Reshaping a minibinder against an AtuA-like ferredoxin-fold protein

The target, an AtuA-like ferredoxin-fold domain-containing protein, or possibly one domain of it: MSDVLLCDYAHARAGDKGNILSVAVFAYDPEHYAWLARELTVERVAGCLAHRRIGTVRRFELPNLSGLNFVVENALEGGVNASPGIDRHGKSLSYALLDLRLPAPS

The starting design, a 79-residue minibinder: PPPRRPAANLTDEEFDFIVNLMAILSVEEMEDLAAALQSMSEEEAEALLESIHRRLGGMSVEEQKRRMRPILRKLKAAQ

In silico complex, binder last:
């Protein structure tokens, strides 16, 4: 099976103004949105965060922007900065998502 | 060469604003926004988001939160 990098098909932007952790992902080509929505599941995103005891991941579909918004609910309190690599500004999650390898669009 | 842009005709500033706006909404508000955007054409969604950016982009996070409530209520009622 040929895998591709998410970063070759989409860009990701982390929110840095809210008090919750969120990352939006937008496909470069609208023809790839269906593939993006099929492959970039909540389970796959939660897997990027599993070792950090991050809360529940929710996904919101924005098909007319060719994008998905991921929100981490119930992120562990900021005590001990439970996820220092994540909680700085959400950029760690966006970088982790962009490095994901996914089955090629077909 | 610059990366390909999403099909939406939005600037990088508008995308940054939208991402940060989504980050300040409650989950319920984000559900309402997503449902509203899904109910309109691509052009209508782009115009709405540009309008929100124009109206709220210079406001504090707390003012943006307050201003988004009636906007979302109107959008939900229009569905």
């Amino acid at each position: 099976m040929s895998d591709v990098l998410l970063c070759d098909y989409a860009h990701a932007r982390a929110g840095d103004k809210g008090n919750i952790l969120s990352v939006a992902v937008f496909a470069y080509d609208p023809e790839h949105y269906a593939w993006l929505a099929r492959e970039l599941t909540v389970e796959r995103v939660a897997g990027c965060l599993a070792h950090r005891r991050i809360g529940t991941v929710r996904r919101f579909e924005l098909p007319n922007l060719s994008g998905l918004n991921f929100v981490v609910e119930n992120a562990l309190e900021g005590g001990v900065n439970a996820s220092p690599g994540i909680d700085r500004h959400g950029k760690s999650l966006s970088y982790a998502l962009l490095d994901l390898r996914l089955p090629a669009p077909s | 060469p610059p990366p390909r842009r999403p099909a939406a005709n939005l600037t990088d500033e508008e995308f940054d604003f939208i991402v940060n706006l989504m980050a300040i909404l409650s989950v319920e508000e984000m559900e309402d926004l997503a449902a509203a955007l899904q109910s309109m054409s691509e052009e209508e969604a782009e115009a709405l988001l540009e309008s929100i950016h124009r109206r709220l982009g210079g406001m504090s996070v707390e003012e943006q939160k307050r201003r988004m409530r009636p906007i979302l209520r109107k959008l939900k009622a229009a569905q």

The site centered on the target's strands. The binder's first helix lay across target Arg13 and Phe26 and reached the loop holding Asp16 and Lys17. Its second helix and the residues just beyond followed the target from Arg58 to Leu65, while its N-terminal tail rested near Tyr28. Nothing was tested at the bench: all structures and effects on binding came from a model.

Each candidate was built on the best design so far and compared with it. Replacements always refer to the binder.

1. P3A, E31L and S41D changed a proline against target Tyr28, a glutamate that paired with Arg58 and lay on Phe60, and a serine grazing Asn64. Predicted affinity fell sharply. Leu31 kept the Phe60 contact but could not form the salt bridge, a possible cost, and Ala3 only brushed Tyr28.

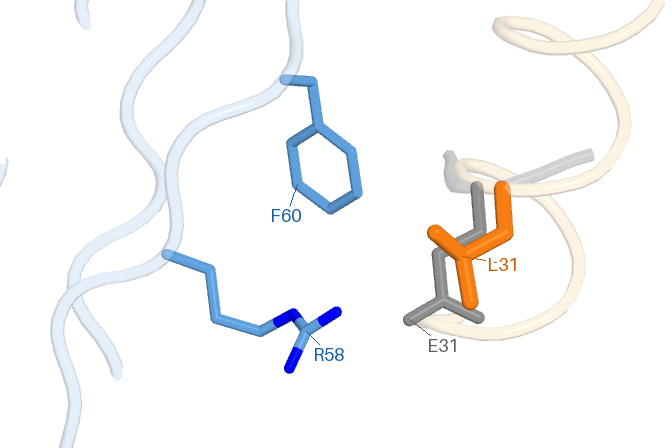
E31L beside target Arg58 and Phe60, with the old side chain gray, the new one orange and target residues blue. The close-ups each come from a single predicted structure, whose polar contacts are dashed; the description keeps to bonds found in a majority of the models.

2. F15R replaced a ring resting on target Phe26, while L25F and E42K altered residues skimming Ile20 and Asn64. The set was predicted to be deleterious. Arg15 still met Phe26 and Lys42 settled against Asn64, but a positive charge near target Arg13 may have been unwelcome.

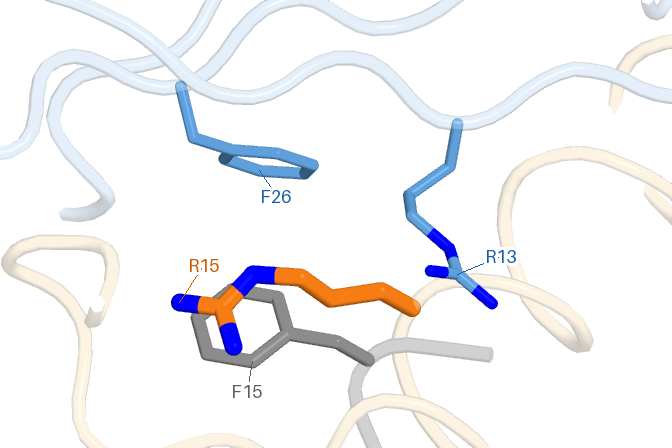
F15R with target Arg13 and Phe26.

3. L37N, Q38E and A45Q came next. Leu37 had brushed target Leu62 and Asn64, Gln38 had hydrogen-bonded to the Glu61 backbone and leaned on Pro63, and Ala45 had sat against Asn64. Predicted affinity dropped steeply. The binder shifted, and although the Asn37 backbone bonded to Asn64, Glu38 and Gln45 disengaged. Glutamate lacks the amide hydrogens that a backbone carbonyl can accept, which may have mattered.

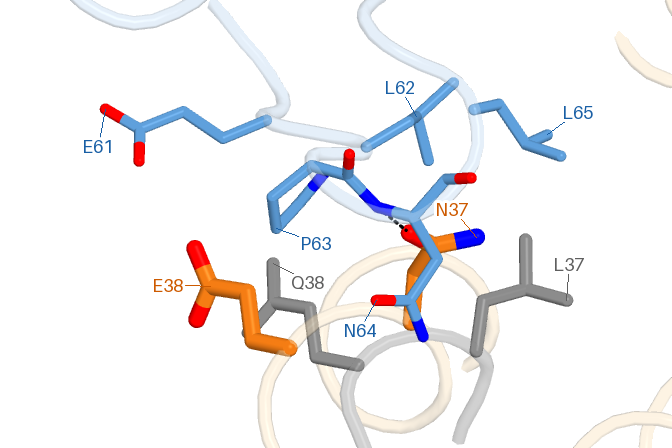
L37N and Q38E along target Glu61 to Leu65.

4. R5E and A34R changed residues lightly touching target Tyr28 and the Phe60 to Leu62 stretch. N20L removed an amide that hydrogen-bonded to target Asp16 and lay against Lys17. The predicted effect was strongly deleterious, and the model could not place the binder reliably. Leucine's inability to make those bonds was one plausible cause.

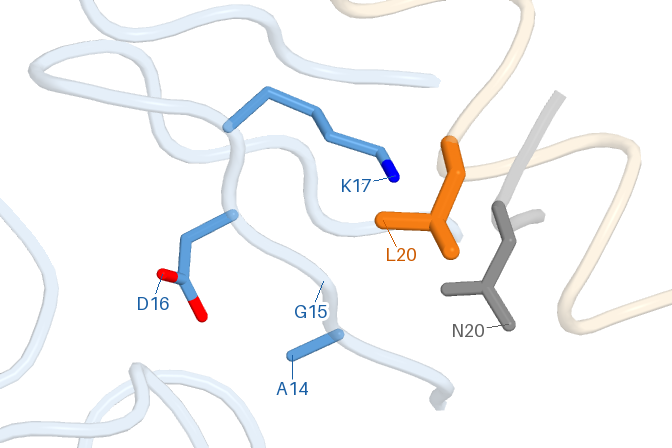
N20L beside target Ala14 to Lys17.

5. A34G, A45D and L49F altered an alanine near target Phe60 to Leu62, another against Asn64, and a leucine against Leu65. Predicted affinity plunged, with no dependable binding arrangement. Glycine may have loosened the second helix, or the larger side chains may have crowded the target.

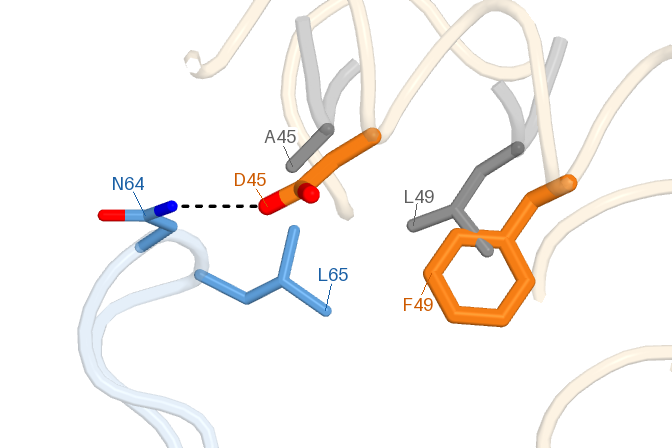
A45D and L49F with target Asn64 and Leu65.

6. P3A, F15L and M30D replaced the residues covering target Tyr28, Phe26 and Phe60, respectively. Together they were predicted to be highly deleterious. No trustworthy complex emerged, perhaps because all three reduced the nonpolar surface available to aromatic rings.

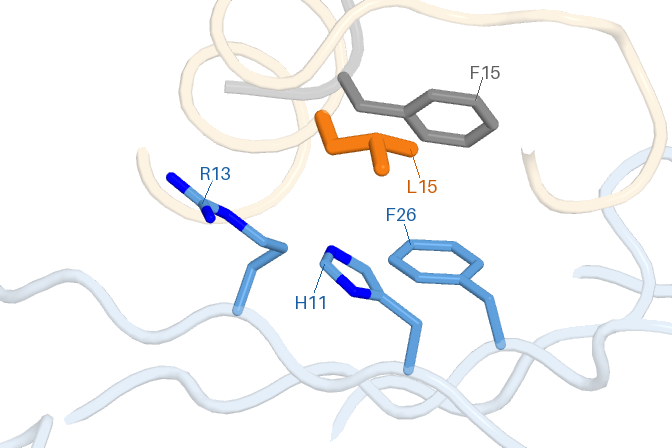
F15L with target His11, Arg13 and Phe26.

7. R4K, V19Q and A23T changed an arginine against target Tyr28, a valine against Arg13 and Phe26, and an alanine skirting the Gly15 loop. Predicted affinity fell a long way. Gln19 hydrogen-bonded to His11, but the binder moved and its tail let go of Tyr28, Pro30 and Leu65. The first helix may have had little room for bulkier residues here.

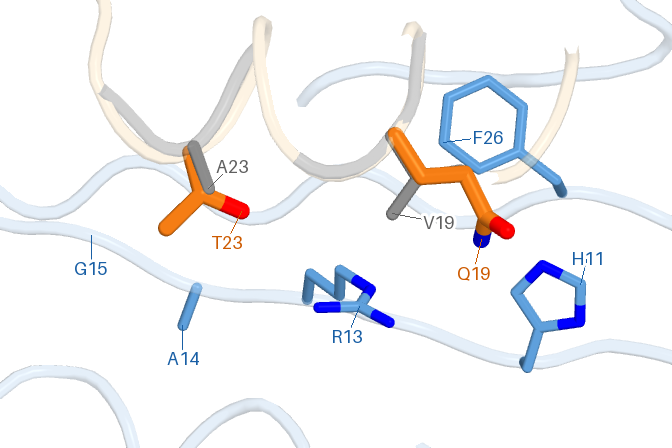
V19Q and A23T near target His11, Arg13 and Phe26, with the old binder laid onto the new pose.

8. R5Y, N20S and M40A replaced an arginine grazing target Tyr28, the asparagine bonded to Asp16, and a methionine whose backbone bonded to Asn64. Predicted affinity fell. Neither Tyr5 nor Ser20 held a lasting contact, and Ala40 lost the backbone bond. Serine was probably too short to stand in for asparagine.

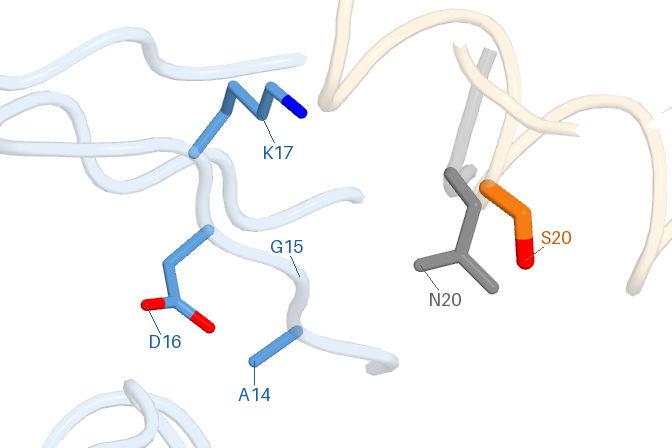
N20S beside target Ala14 to Lys17.

9. D16E lengthened the binder aspartate paired with target Arg13, A34R enlarged the alanine near Phe60, and Q38L removed the amide bonded to Glu61. The combination was predicted to be severely deleterious. Arg34 took over bonding to the Glu61 backbone and Leu38 still met Pro63, but Glu16 lost the salt bridge. Keeping the charge was apparently not enough to keep the pairing.

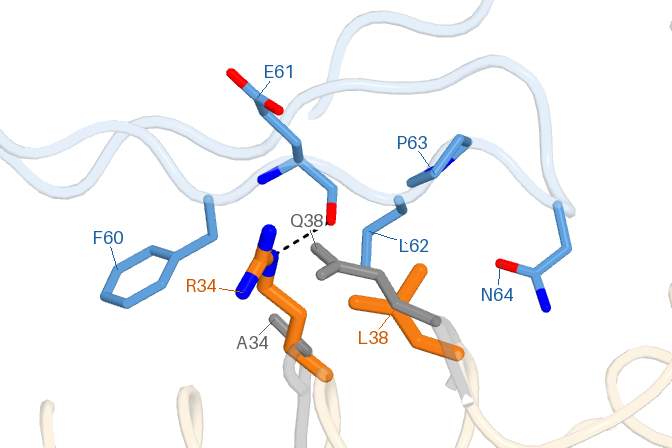
A34R and Q38L along target Phe60 to Asn64.

10. D12S removed another salt bridge to target Arg13, while L37F and V61L enlarged residues that only brushed Leu62, Asn64 and Lys17. The predicted effect was about neutral, so the starting design stayed. Ser12 disengaged, Phe37 nestled against Leu62 and Leu65, and Leu61 met Lys17. Gains may have offset losses, or binder Asp12 may have mattered little.

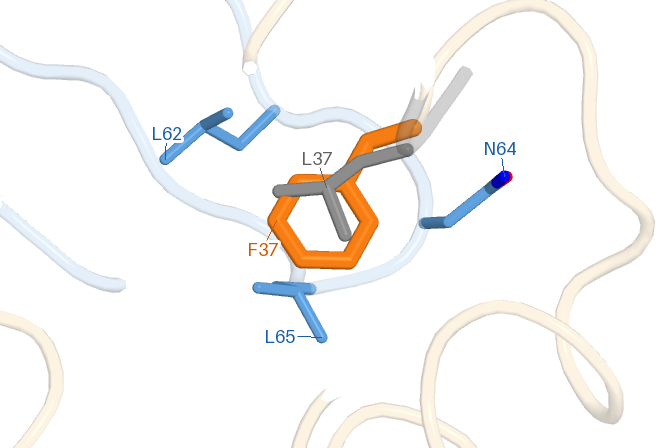
L37F with target Leu62, Asn64 and Leu65.

11. R4M, P6K and Q38N changed the arginine against target Tyr28, a proline against His11 and Phe26, and the glutamine at Glu61 and Pro63. Predicted affinity rose, and this became the best design so far. Met4 stayed on Tyr28, Asn38 reproduced the glutamine's contacts, and Lys6 merely skimmed Tyr28. The contacts did not explain the gain.

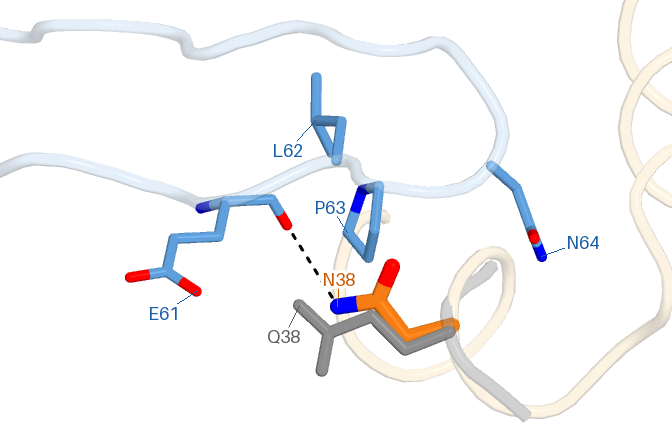
Q38N along target Glu61 to Asn64.

12. F15Y, V27D and N38Q altered the ring now touching target His11, Arg13 and Phe26, a valine against Glu73, and the asparagine bonded to Glu61. Predicted affinity fell heavily. Tyr15 and Gln38 preserved the old contacts, and Asp27 formed a salt bridge with Arg58. Bringing an acid near Glu73 may have cost more than that bridge returned.

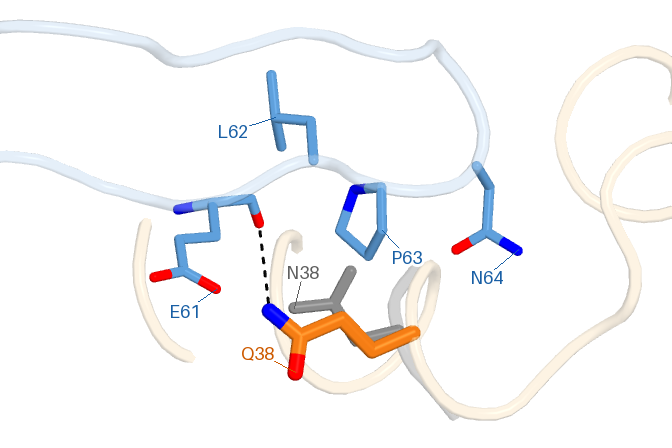
N38Q along target Glu61 to Asn64.

13. P3R, F15Y and M40V replaced a proline by then out of contact, the same ring over target His11, Arg13 and Phe26, and the methionine bonded through its backbone to Asn64. The trio was predicted to be beneficial and was carried forward. Tyr15 lay on Arg13 and Phe26, Val40 kept the backbone bond, and Arg3 grazed Tyr28 and Asp29. Binder Val19 and Ala45 gained contacts, suggesting a snugger fit, though no single replacement could be credited.

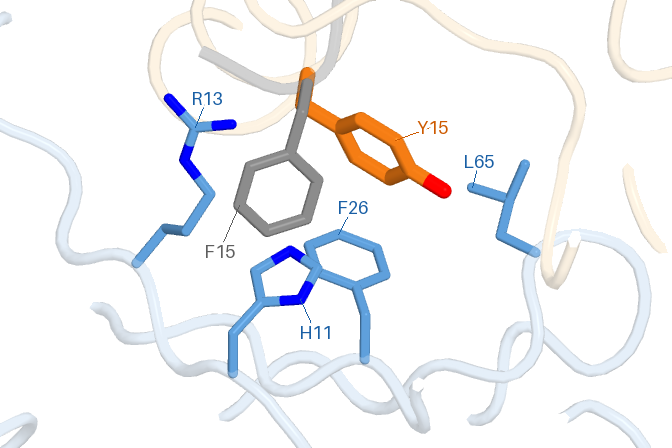
F15Y with target His11, Arg13, Phe26 and Leu65.

14. M4R, K6R and N38Q changed the methionine on target Tyr28, a lysine skimming Tyr28 and Pro30, and the asparagine at Glu61 and Pro63. Predicted affinity declined. The contacts hardly changed and offered no clear reason.

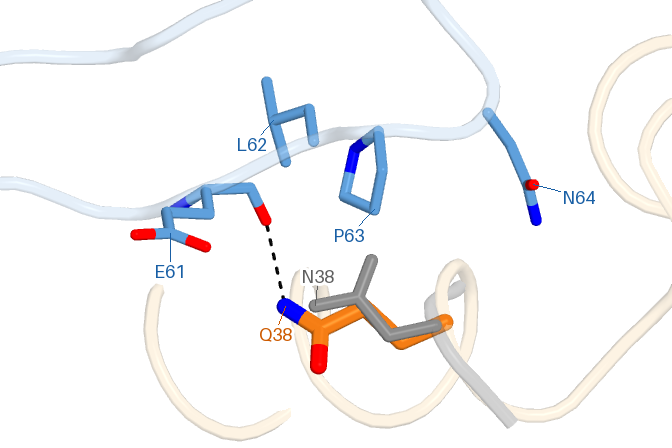
N38Q beside target Glu61, Leu62, Pro63 and Asn64.

15. A7P replaced a tail alanine lightly touching target Ala27, Tyr28 and Leu65. It came with V27D, at the Glu73 contact, and N38Q, at Glu61 and Pro63. The predicted effect was strongly deleterious, and the binder's placement became uncertain. Proline may have constrained the tail, adding to any penalty from the acid.

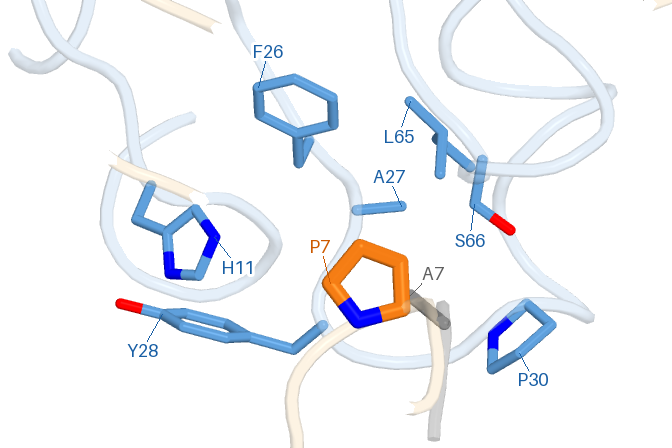
A7P near target Phe26, Tyr28 and Leu65.

16. M4R, A7P and V27D combined changes to the methionine on target Tyr28, the alanine beside it and the valine against Glu73. Predicted affinity fell steeply. Pro7 reached Phe26, but binder Val19 lost it. Asp27 paired with Arg58 while sitting close to Glu73, consistent with repulsion between like charges.

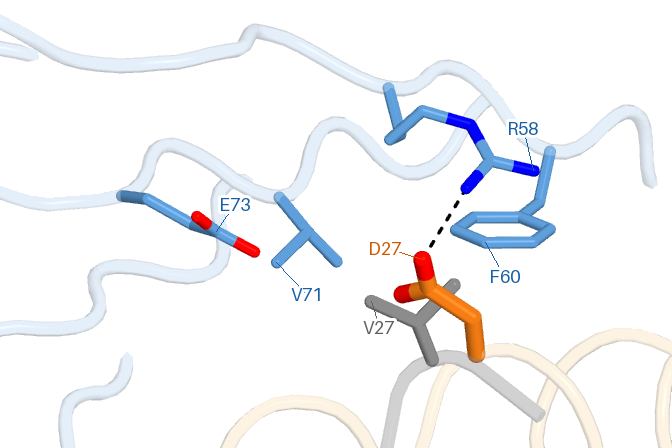
V27D among target Arg58, Phe60, Val71 and Glu73.

17. M4R, V27D and N38Q replaced the residues meeting target Tyr28, Glu73, and Glu61 with Pro63. They were predicted to be deleterious. Asp27 again found Arg58, but Arg4 only grazed Tyr28, Gln38 lost the Glu61 bond, and binder Asn20 released target Asp16. The salt bridge seemingly could not make up for these losses.

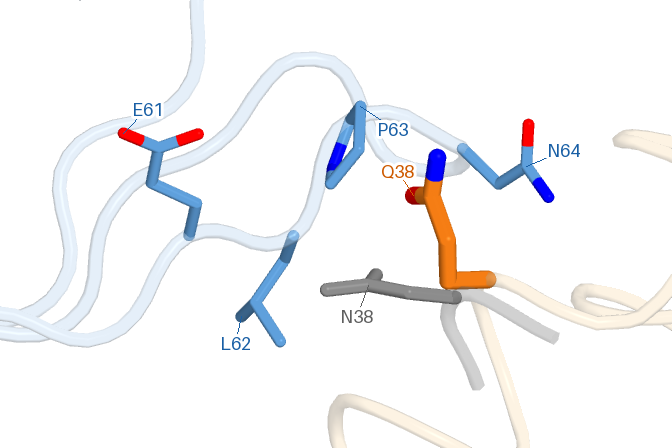
N38Q with target Glu61 to Asn64.

18. M4R and V27D, at the contacts with target Tyr28 and Glu73, were joined by I24S, which shortened an isoleucine against Lys17. Predicted affinity went down. Asp27 paired with Arg58, but Ser24 and binder Asn20 both slackened their hold on Lys17, probably weakening the grip on that loop.

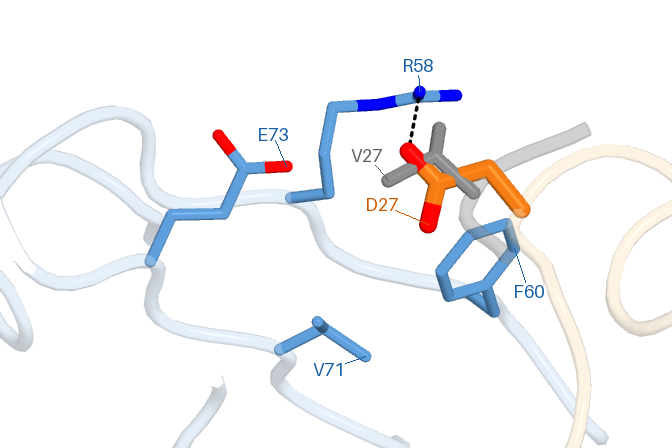
V27D with target Arg58, Phe60, Val71 and Glu73.

19. Y15D, N38L and L49Y changed the ring on target Arg13 and Phe26, the amide bonded to Glu61, and the leucine against Leu65. The set was predicted to be severely deleterious, and no credible complex formed in the model. Losing both aromatic cover and a hydrogen bond donor was a likely reason.

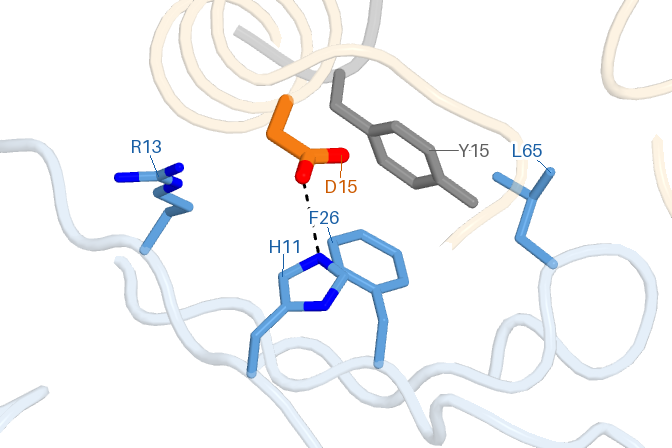
Y15D with target His11, Arg13, Phe26 and Leu65.

The best design overall was candidate 13, carrying P3R, R4M, P6K, F15Y, Q38N and M40V. It had a confidently modelled interface and higher predicted affinity than the start.

Its sequence: PPRMRKAANLTDEEYDFIVNLMAILSVEEMEDLAAALNSVSEEEAEALLESIHRRLGGMSVEEQKRRMRPILRKLKAAQ

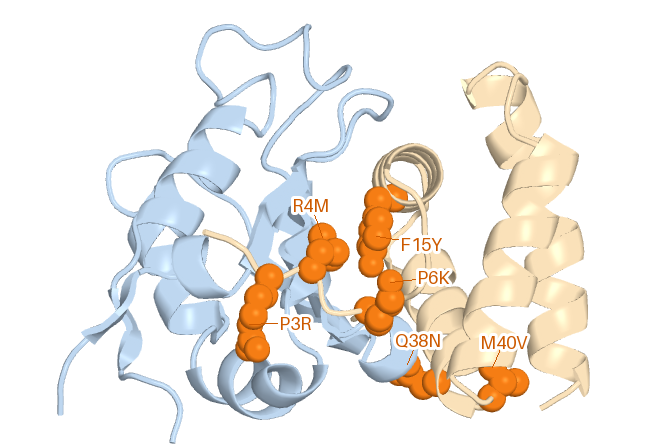
The final complex, with the target pale blue, the binder pale orange and side chains that differ from the start as orange spheres.

Because replacements came in groups, the lessons for single positions remain inferences. The predictions favored an aromatic ring at binder position 15 and a compact valine at 19 over target Arg13 and Phe26. They also favored binder Asp16 paired with Arg13, Asn20 bonded to target Asp16, and Ile24 against Lys17.

Elsewhere, they favored nonpolar binder side chains: Met4 on target Tyr28, Met30 on Phe60 and Leu49 on Leu65. Position 38 suited an amide, preferably asparagine, bonded to the Glu61 backbone, while a small Ala45 and the backbone of residue 40 met Asn64.

The predictions argued against charge at binder position 15, proline at 7, and especially aspartate at 27 beside target Glu73. Every candidate carrying that aspartate had lower predicted affinity, even when it gained a salt bridge.